A minibinder for a Clostridium ESAT-6-like protein

A lone tryptophan sits in the loop between two helices of an ESAT-6-like protein from Clostridium. That loop and the helices on either side formed the target site for a 65-residue minibinder, which was mutated one variant at a time, each built on and compared with the current lead. Nothing here was measured: the structures and the effects on binding came from a structure prediction model and are, presumably, reasonable guesses.

Target sequence: MAEKIKMQGEQLDSVASNLLNDAKTVQTVLDNLQSKYLQILNDNWEGNSKDKFVDDFQNNTMKLLQNCVNNLNNTGNSLKQIVEMFAETDSSYSSKTDIK

Starting binder sequence: MSIENMTEEQRDVYNGIRMFAEVFFGDDPEKIETILKKAENMSSSEMYSFANEVLVEGAFKEAQQ

The predicted pose of the binder on its target:
Amino acid sequence: MAEKIKMQGEQLDSVASNLLNDAKTVQTVLDNLQSKYLQILNDNWEGNSKDKFVDDFQNNTMKLLQNCVNNLNNTGNSLKQIVEMFAETDSSYSSKTDIK
Amino acid sequence: MSIENMTEEQRDVYNGIRMFAEVFFGDDPEKIETILKKAENMSSSEMYSFANEVLVEGAFKEAQQ
């Protein structure tokens, strides 16, 4: 029982860390899109379609990516809290209940 | 390529897609060709969505290197 809970907690902690790392990757993408790639687009995209693309990109694509960052961070942090609950529950269960 | 039959708006967005493809996938000419062959068959509305996909895909590729 305790070893299974510890193993599941370690697997869950790994998933949580991967989600938080993914959030950092998406944040880097957002930062580069706003600072580097949007500038490259403005300097090199010619034609009347540029303003329409930029408007759609900033109002839709960038907002979706920001929501992705927020969701990844929120989920990853929530999983870390669950991992902490597993550690507390396992320790409390093992030390307080010798009836099992 | 069917770019000769594009409207002016299609051609403008198509050139934007080509710019993104060359910026991000310049080391992969086959990928660029695949991207451009897909784009030449799209309406202008589809091309705007596809341009977003190419840009985001490229930005993720660079962020993960």

The binder met the target with its first and third helices. The first lay against the target's Trp45 and its neighbors, while the third ran along a largely hydrophobic surface that included Val29, Leu33, Tyr37 and Phe53.

The first variant carried E62I, near the end of the binder's third helix, where Glu62 formed a salt bridge with the target's Lys36 and a hydrogen bond with its Tyr37. Predicted binding was about the same, and the starting design remained the lead. Isoleucine only grazed Tyr37. The lost polar contacts may have been worth little, as is common where water competes for the same groups.

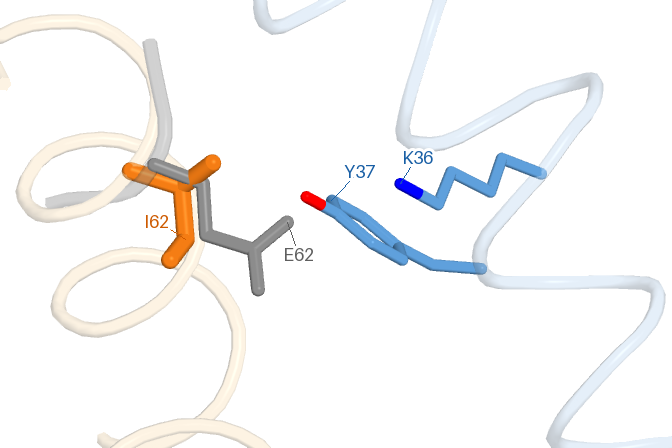
E62I beside the target's Lys36 and Tyr37, with the old side chain in gray, the new one in orange and target residues in blue. Each close-up shows one of several predicted models, with close polar atoms joined by dashes; a bond that most other predictions lack is treated as absent in the text.

D12T and A63W were introduced together. In the first helix, Asp12 had hydrogen-bonded to the backbone of the target's Asn48; in the third, Ala63 had lightly brushed the target's Thr25, Thr28 and Val29. Predicted binding became far weaker, and the pair was discarded. The model could not place this binder reliably, so no new contacts could be read. Loss of a loop anchor or crowding by tryptophan could have been responsible, but the effects could not be separated.

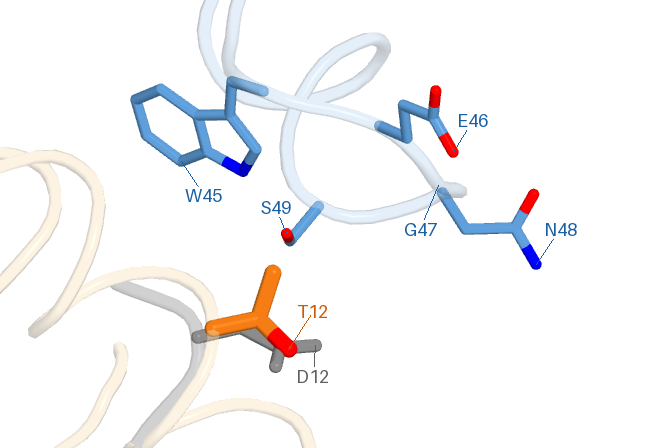
D12T with the target's Trp45, Glu46, Gly47, Asn48 and Ser49.

N52A altered the middle of the third helix, where Asn52 rested against the target's Phe53 and hydrogen-bonded to its Asp56 and Thr61. The variant was predicted to bind more strongly and became the current lead. Ala52 lay against the target's Phe53 and Phe57, while the binder's Val56 now reached Phe57 and its Ala63 met the target's Thr28. A small nonpolar side chain probably let the helix settle closer to the aromatic rings, outweighing the hydrogen bonds given up.

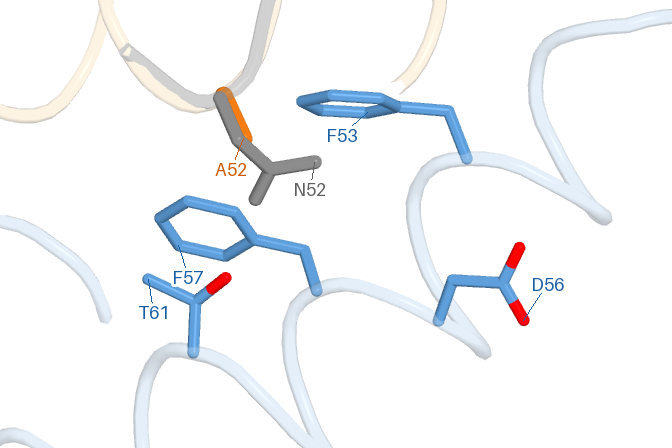
N52A among the target's Phe53, Asp56, Phe57 and Thr61.

One turn earlier in that helix, Y48W replaced a tyrosine that lay against the target's Ser49, Lys52 and Phe53. Predicted binding weakened, so tyrosine stayed. Tryptophan touched the same residues, and the binder's Asp12 gained hydrogen bonds to the target's Trp45 and Ser49, but the binder's Leu55 lost contact with the target's Tyr37. The larger ring may have shifted the helix at the expense of packing farther along.

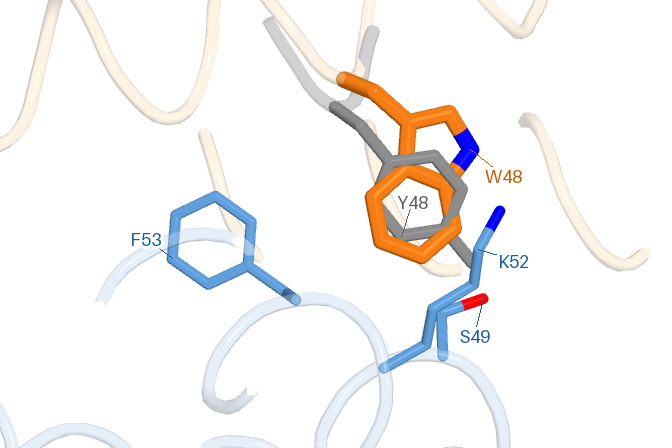
Y48W against the target's Ser49, Lys52 and Phe53.

S45D placed a negative charge near the start of the third helix, where Ser45 had no lasting contact with the target. There was no appreciable change in predicted binding, and the mutation was left behind. Asp45 did form a salt bridge with the target's Lys52, but an exposed ion pair may scarcely repay the cost of shedding water and restraining a flexible lysine.

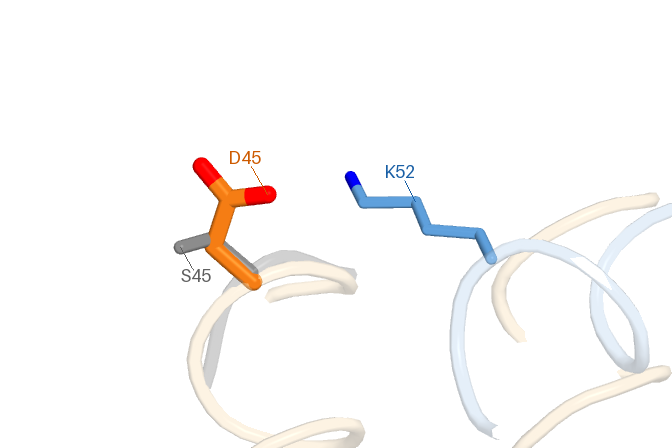
S45D with the target's Lys52.

At the other end of that helix, Q64T exchanged a glutamine that only skimmed the target's Thr25. Predicted binding held level, and the current lead stood. Threonine made the same marginal contact, suggesting that this position lay too near the rim for the exchange to matter.

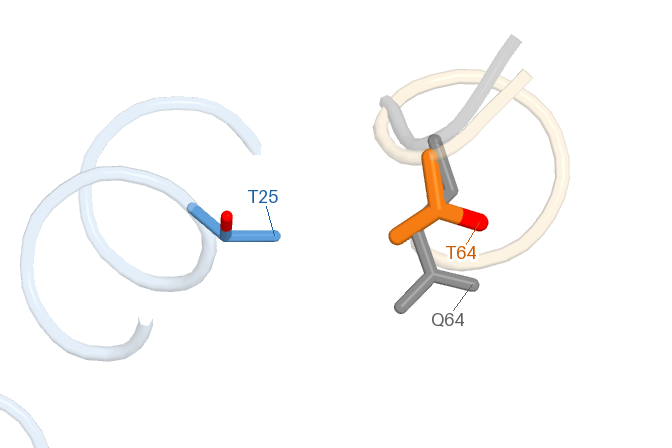
Q64T near the target's Thr25.

The next variant combined F60I and E62L in the third helix. Phe60 had covered the target's Thr25, Val26, Val29 and Leu65, while Glu62 paired with the target's Lys36 and both leaned on and hydrogen-bonded to its Tyr37. The result was weaker predicted binding, and neither mutation was kept. Ile60 reached only Val29, and Leu62 retained only the packing against Tyr37. The binder's Ala63 also left the target's Thr28, although its Asp12 gained hydrogen bonds to the target's Trp45 and Ser49. Since E62I had been tolerated, loss of the broad phenyl ring was the likelier cause, but F60I was never tested alone.

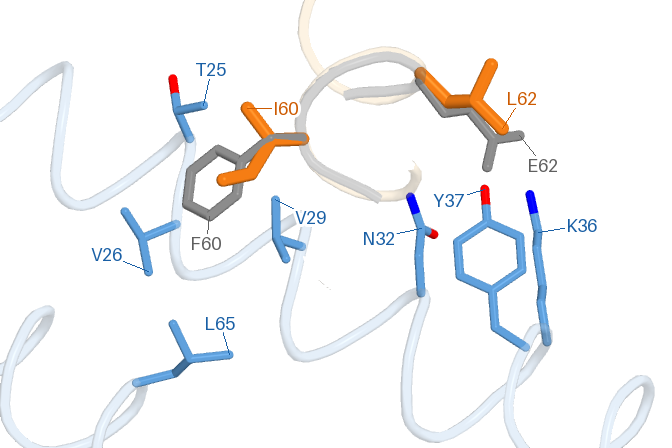
F60I and E62L with the target's Thr25, Val26, Val29, Asn32, Lys36, Tyr37 and Leu65.

V23Y and A63H changed both contact helices at once. Val23, in the first, had no persistent partner on the target, and Ala63 touched the target's Thr28. Predicted binding grew stronger, and both mutations joined N52A in the current lead. Tyr23 reached the target's Tyr37 and Ile40, and His63 lay across its Thr28 and Val29. Either larger side chain could have helped by covering more surface; this variant alone could not apportion the gain.

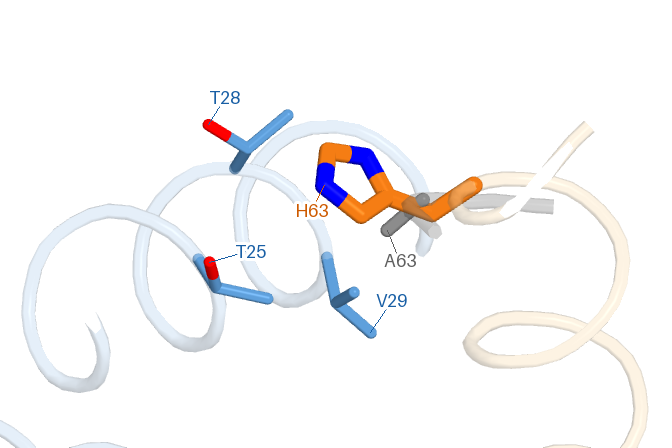
A63H beside the target's Thr25, Thr28 and Val29.

T7N fell in the binder's loop just before the first helix, where Thr7 made no regular contact with the target. The variant was predicted to bind about as well as the current lead and was not adopted. Asparagine found no partner either, as might be expected of a polar exchange outside the interface.

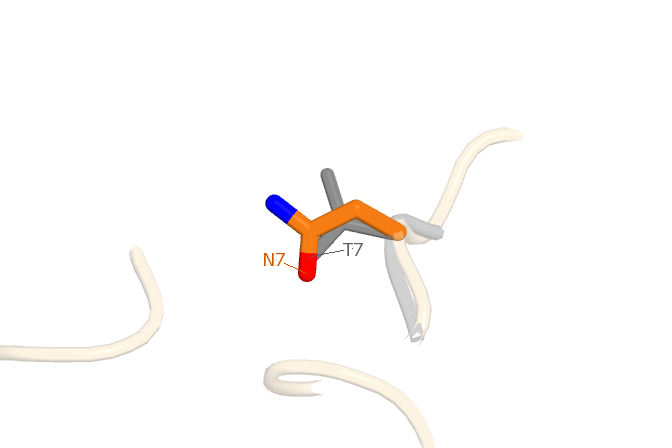
T7N in the binder, with no target residue close enough to be drawn.

G16L added a side chain in the first helix, where Gly16 had only faint contact with the target's Trp45. Predicted binding hardly moved, and glycine was retained. Leu16 reached the target's Leu41 and Phe53, and the binder's Asn15 met Trp45. However, the binder's Val13 and Phe20 both lost Trp45, and its Met19 lost the target's Asn44. The new packing appeared to displace existing packing for no net gain.

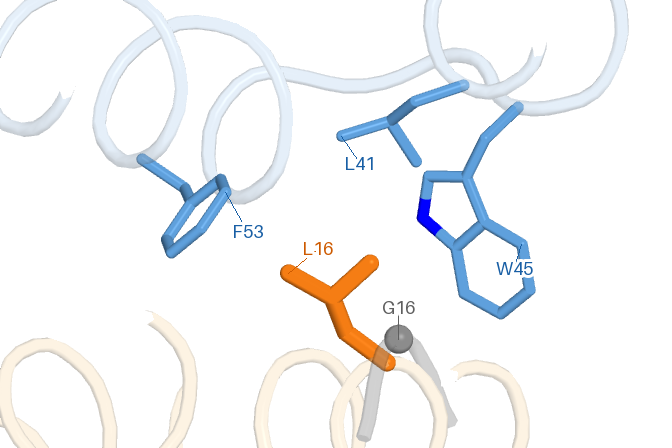
G16L among the target's Leu41, Trp45 and Phe53.

Y48W was then tried in the newer lead, where Tyr48 hydrogen-bonded to the target's Ser49 as well as lying against Ser49, Lys52 and Phe53. Binding was predicted to be weaker, and the variant was dropped. Tryptophan kept the packing but not the hydrogen bond. The binder's Val13 parted from the target's Trp45, and its Leu55 from the target's Tyr37. Similar results in two backgrounds suggested that the indole ring fitted this site less well than tyrosine did.

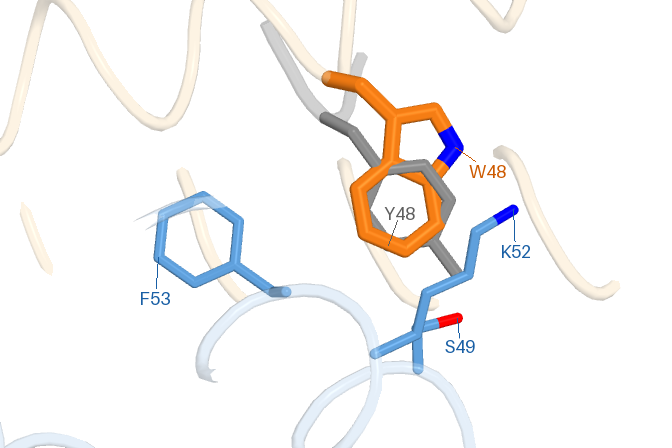
Y48W with the target's Ser49, Lys52 and Phe53.

Early in the first helix, E9G removed a glutamate that formed a salt bridge with the target's Lys52. This weakened predicted binding, and Glu9 was kept. Gly9 made only glancing contact with the target's Ser49. The lost charge pairing may explain the result, although glycine also tends to destabilize helices, and both effects could have contributed.

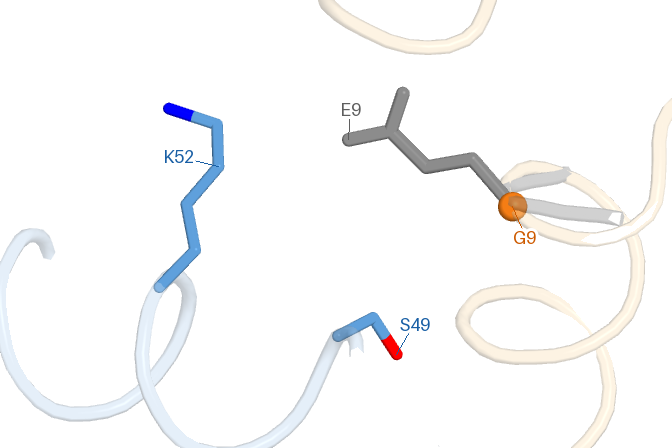
E9G near the target's Ser49 and Lys52.

F20I reduced the size of a first-helix residue whose ring contacted the target's Leu41, Trp45 and Phe53. Stronger predicted binding followed, and the mutation was carried into the current lead. Ile20 touched only Leu41, and the binder's Leu55 lost the target's Tyr37, so the contacts did not explain the gain. Possibly a more compact hydrophobic side chain fitted with less strain.

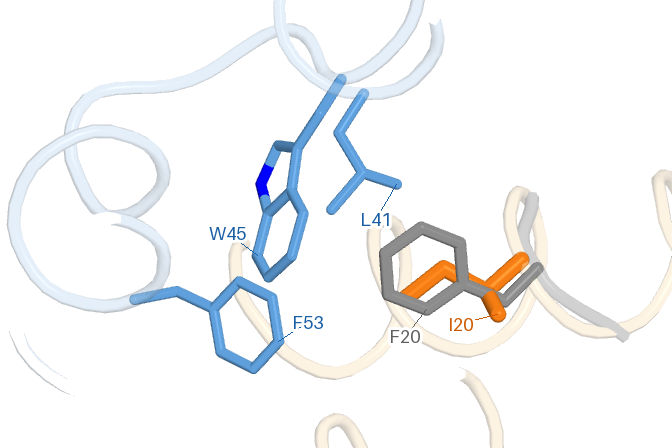
F20I facing the target's Leu41, Trp45 and Phe53.

E53Q neutralized a third-helix glutamate that had no sustained contact with the target. Predicted binding was essentially unchanged, as was the lead. Gln53 also stayed clear of the target, so the charge at this position seemed to matter little.

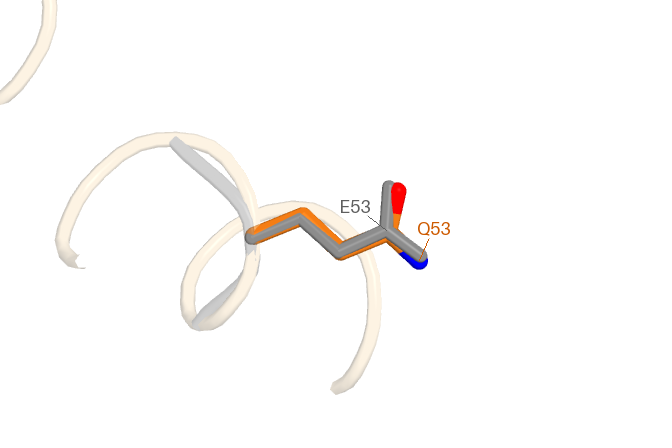
E53Q in the binder, with no target residue near enough to be shown.

I20R put arginine in place of the binder's isoleucine that rested on the target's Leu41. The prediction was for far weaker binding, and Ile20 remained. Arginine reached the target's Leu41, Trp45 and Phe53, just as phenylalanine had, while the binder's Met19 lost Leu41. Burying a charge among hydrophobic side chains without an acidic partner probably cost much more than the added contact returned.

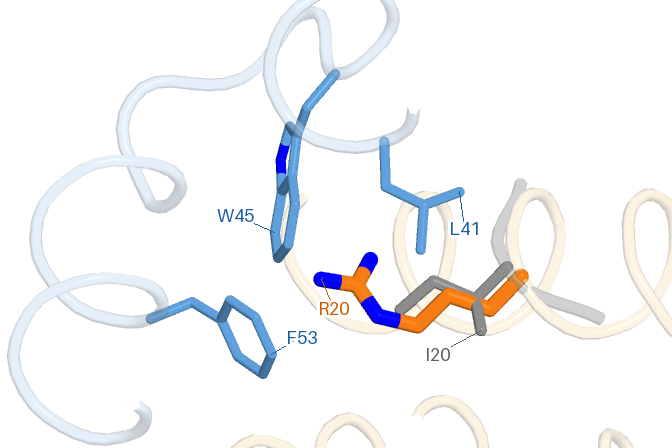
I20R facing the target's Leu41, Trp45 and Phe53.

E62D shortened the binder's glutamate that formed a salt bridge with the target's Lys36 and both touched and hydrogen-bonded to its Tyr37. Predicted binding stayed much as it was, and the mutation was not taken forward. Asp62 preserved the interactions with Tyr37 but lost the salt bridge. As with E62I, the pairing with Lys36 appeared dispensable.

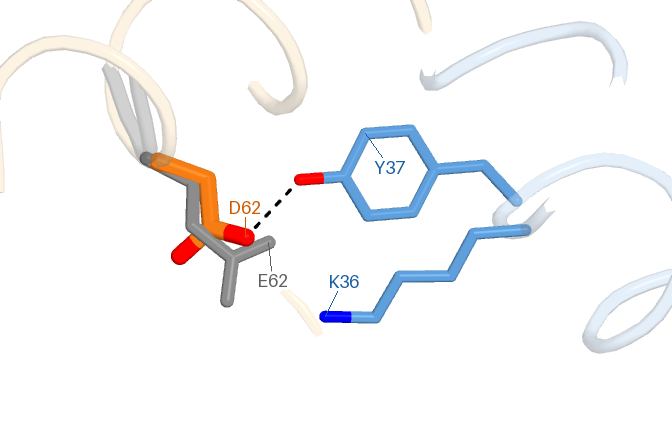
E62D beside the target's Lys36 and Tyr37.

H63A restored the binder's original alanine where histidine lay across the target's Thr28 and Val29. The reversal made little difference to predicted binding, and the current lead kept His63. Alanine scarcely reached those residues, and the binder's Glu62 lost its salt bridge and hydrogen bond to the target. Because histidine could be removed so cheaply, V23Y had probably supplied most of the benefit when the two mutations arrived together.

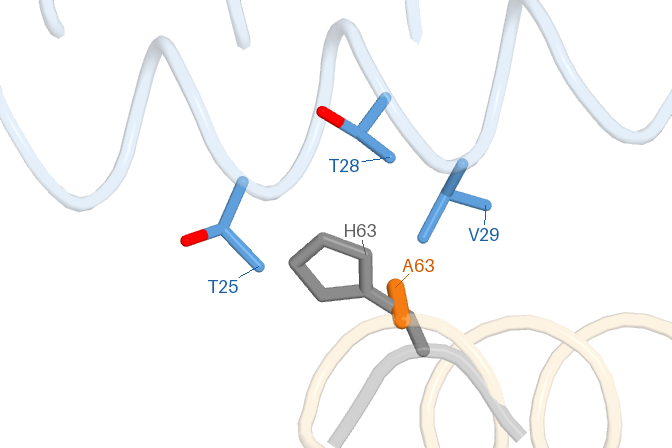
H63A beside the target's Thr25, Thr28 and Val29.

The best design overall carried F20I, V23Y, N52A and A63H. Its interface was modelled with confidence, and its predicted binding was far stronger than that of the starting design.

Final binder sequence: MSIENMTEEQRDVYNGIRMIAEYFFGDDPEKIETILKKAENMSSSEMYSFAAEVLVEGAFKEHQQ

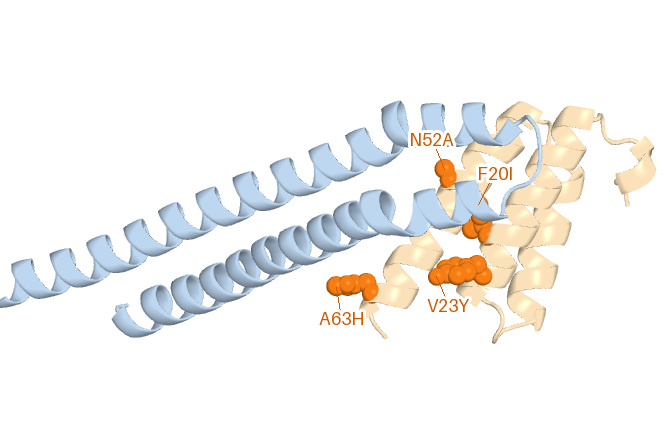
The whole final complex, with the target in pale blue, the binder in pale orange and the side chains that differ from the start as orange spheres.

Against this target, the predictions favored a hydrophobic binding face with carefully matched side-chain sizes. On the binder's third helix, that meant a small residue such as Ala52, flanked by Ala51, Leu55 and Val56, over the target's Phe53 and Phe57. It also meant tyrosine at position 48 and probably phenylalanine at 60, the latter covering the target's Thr25, Val26 and Val29. On the first helix, they favored a compact hydrophobic residue at 20 against the target's Leu41, and a tyrosine at 23 reaching its Tyr37 and Ile40.

Among the binder's polar residues, the predictions supported keeping Glu9 opposite the target's Lys52 and, less certainly, Asp12 beside the loop bearing Trp45. Salt bridges from binder positions 45 and 62 counted for little, as did the exchanges at 7, 53 and 64. The changes to avoid in the binder were a positive charge at 20, tryptophan at 48, glycine at 9, and the combinations of D12T with A63W and F60I with E62L.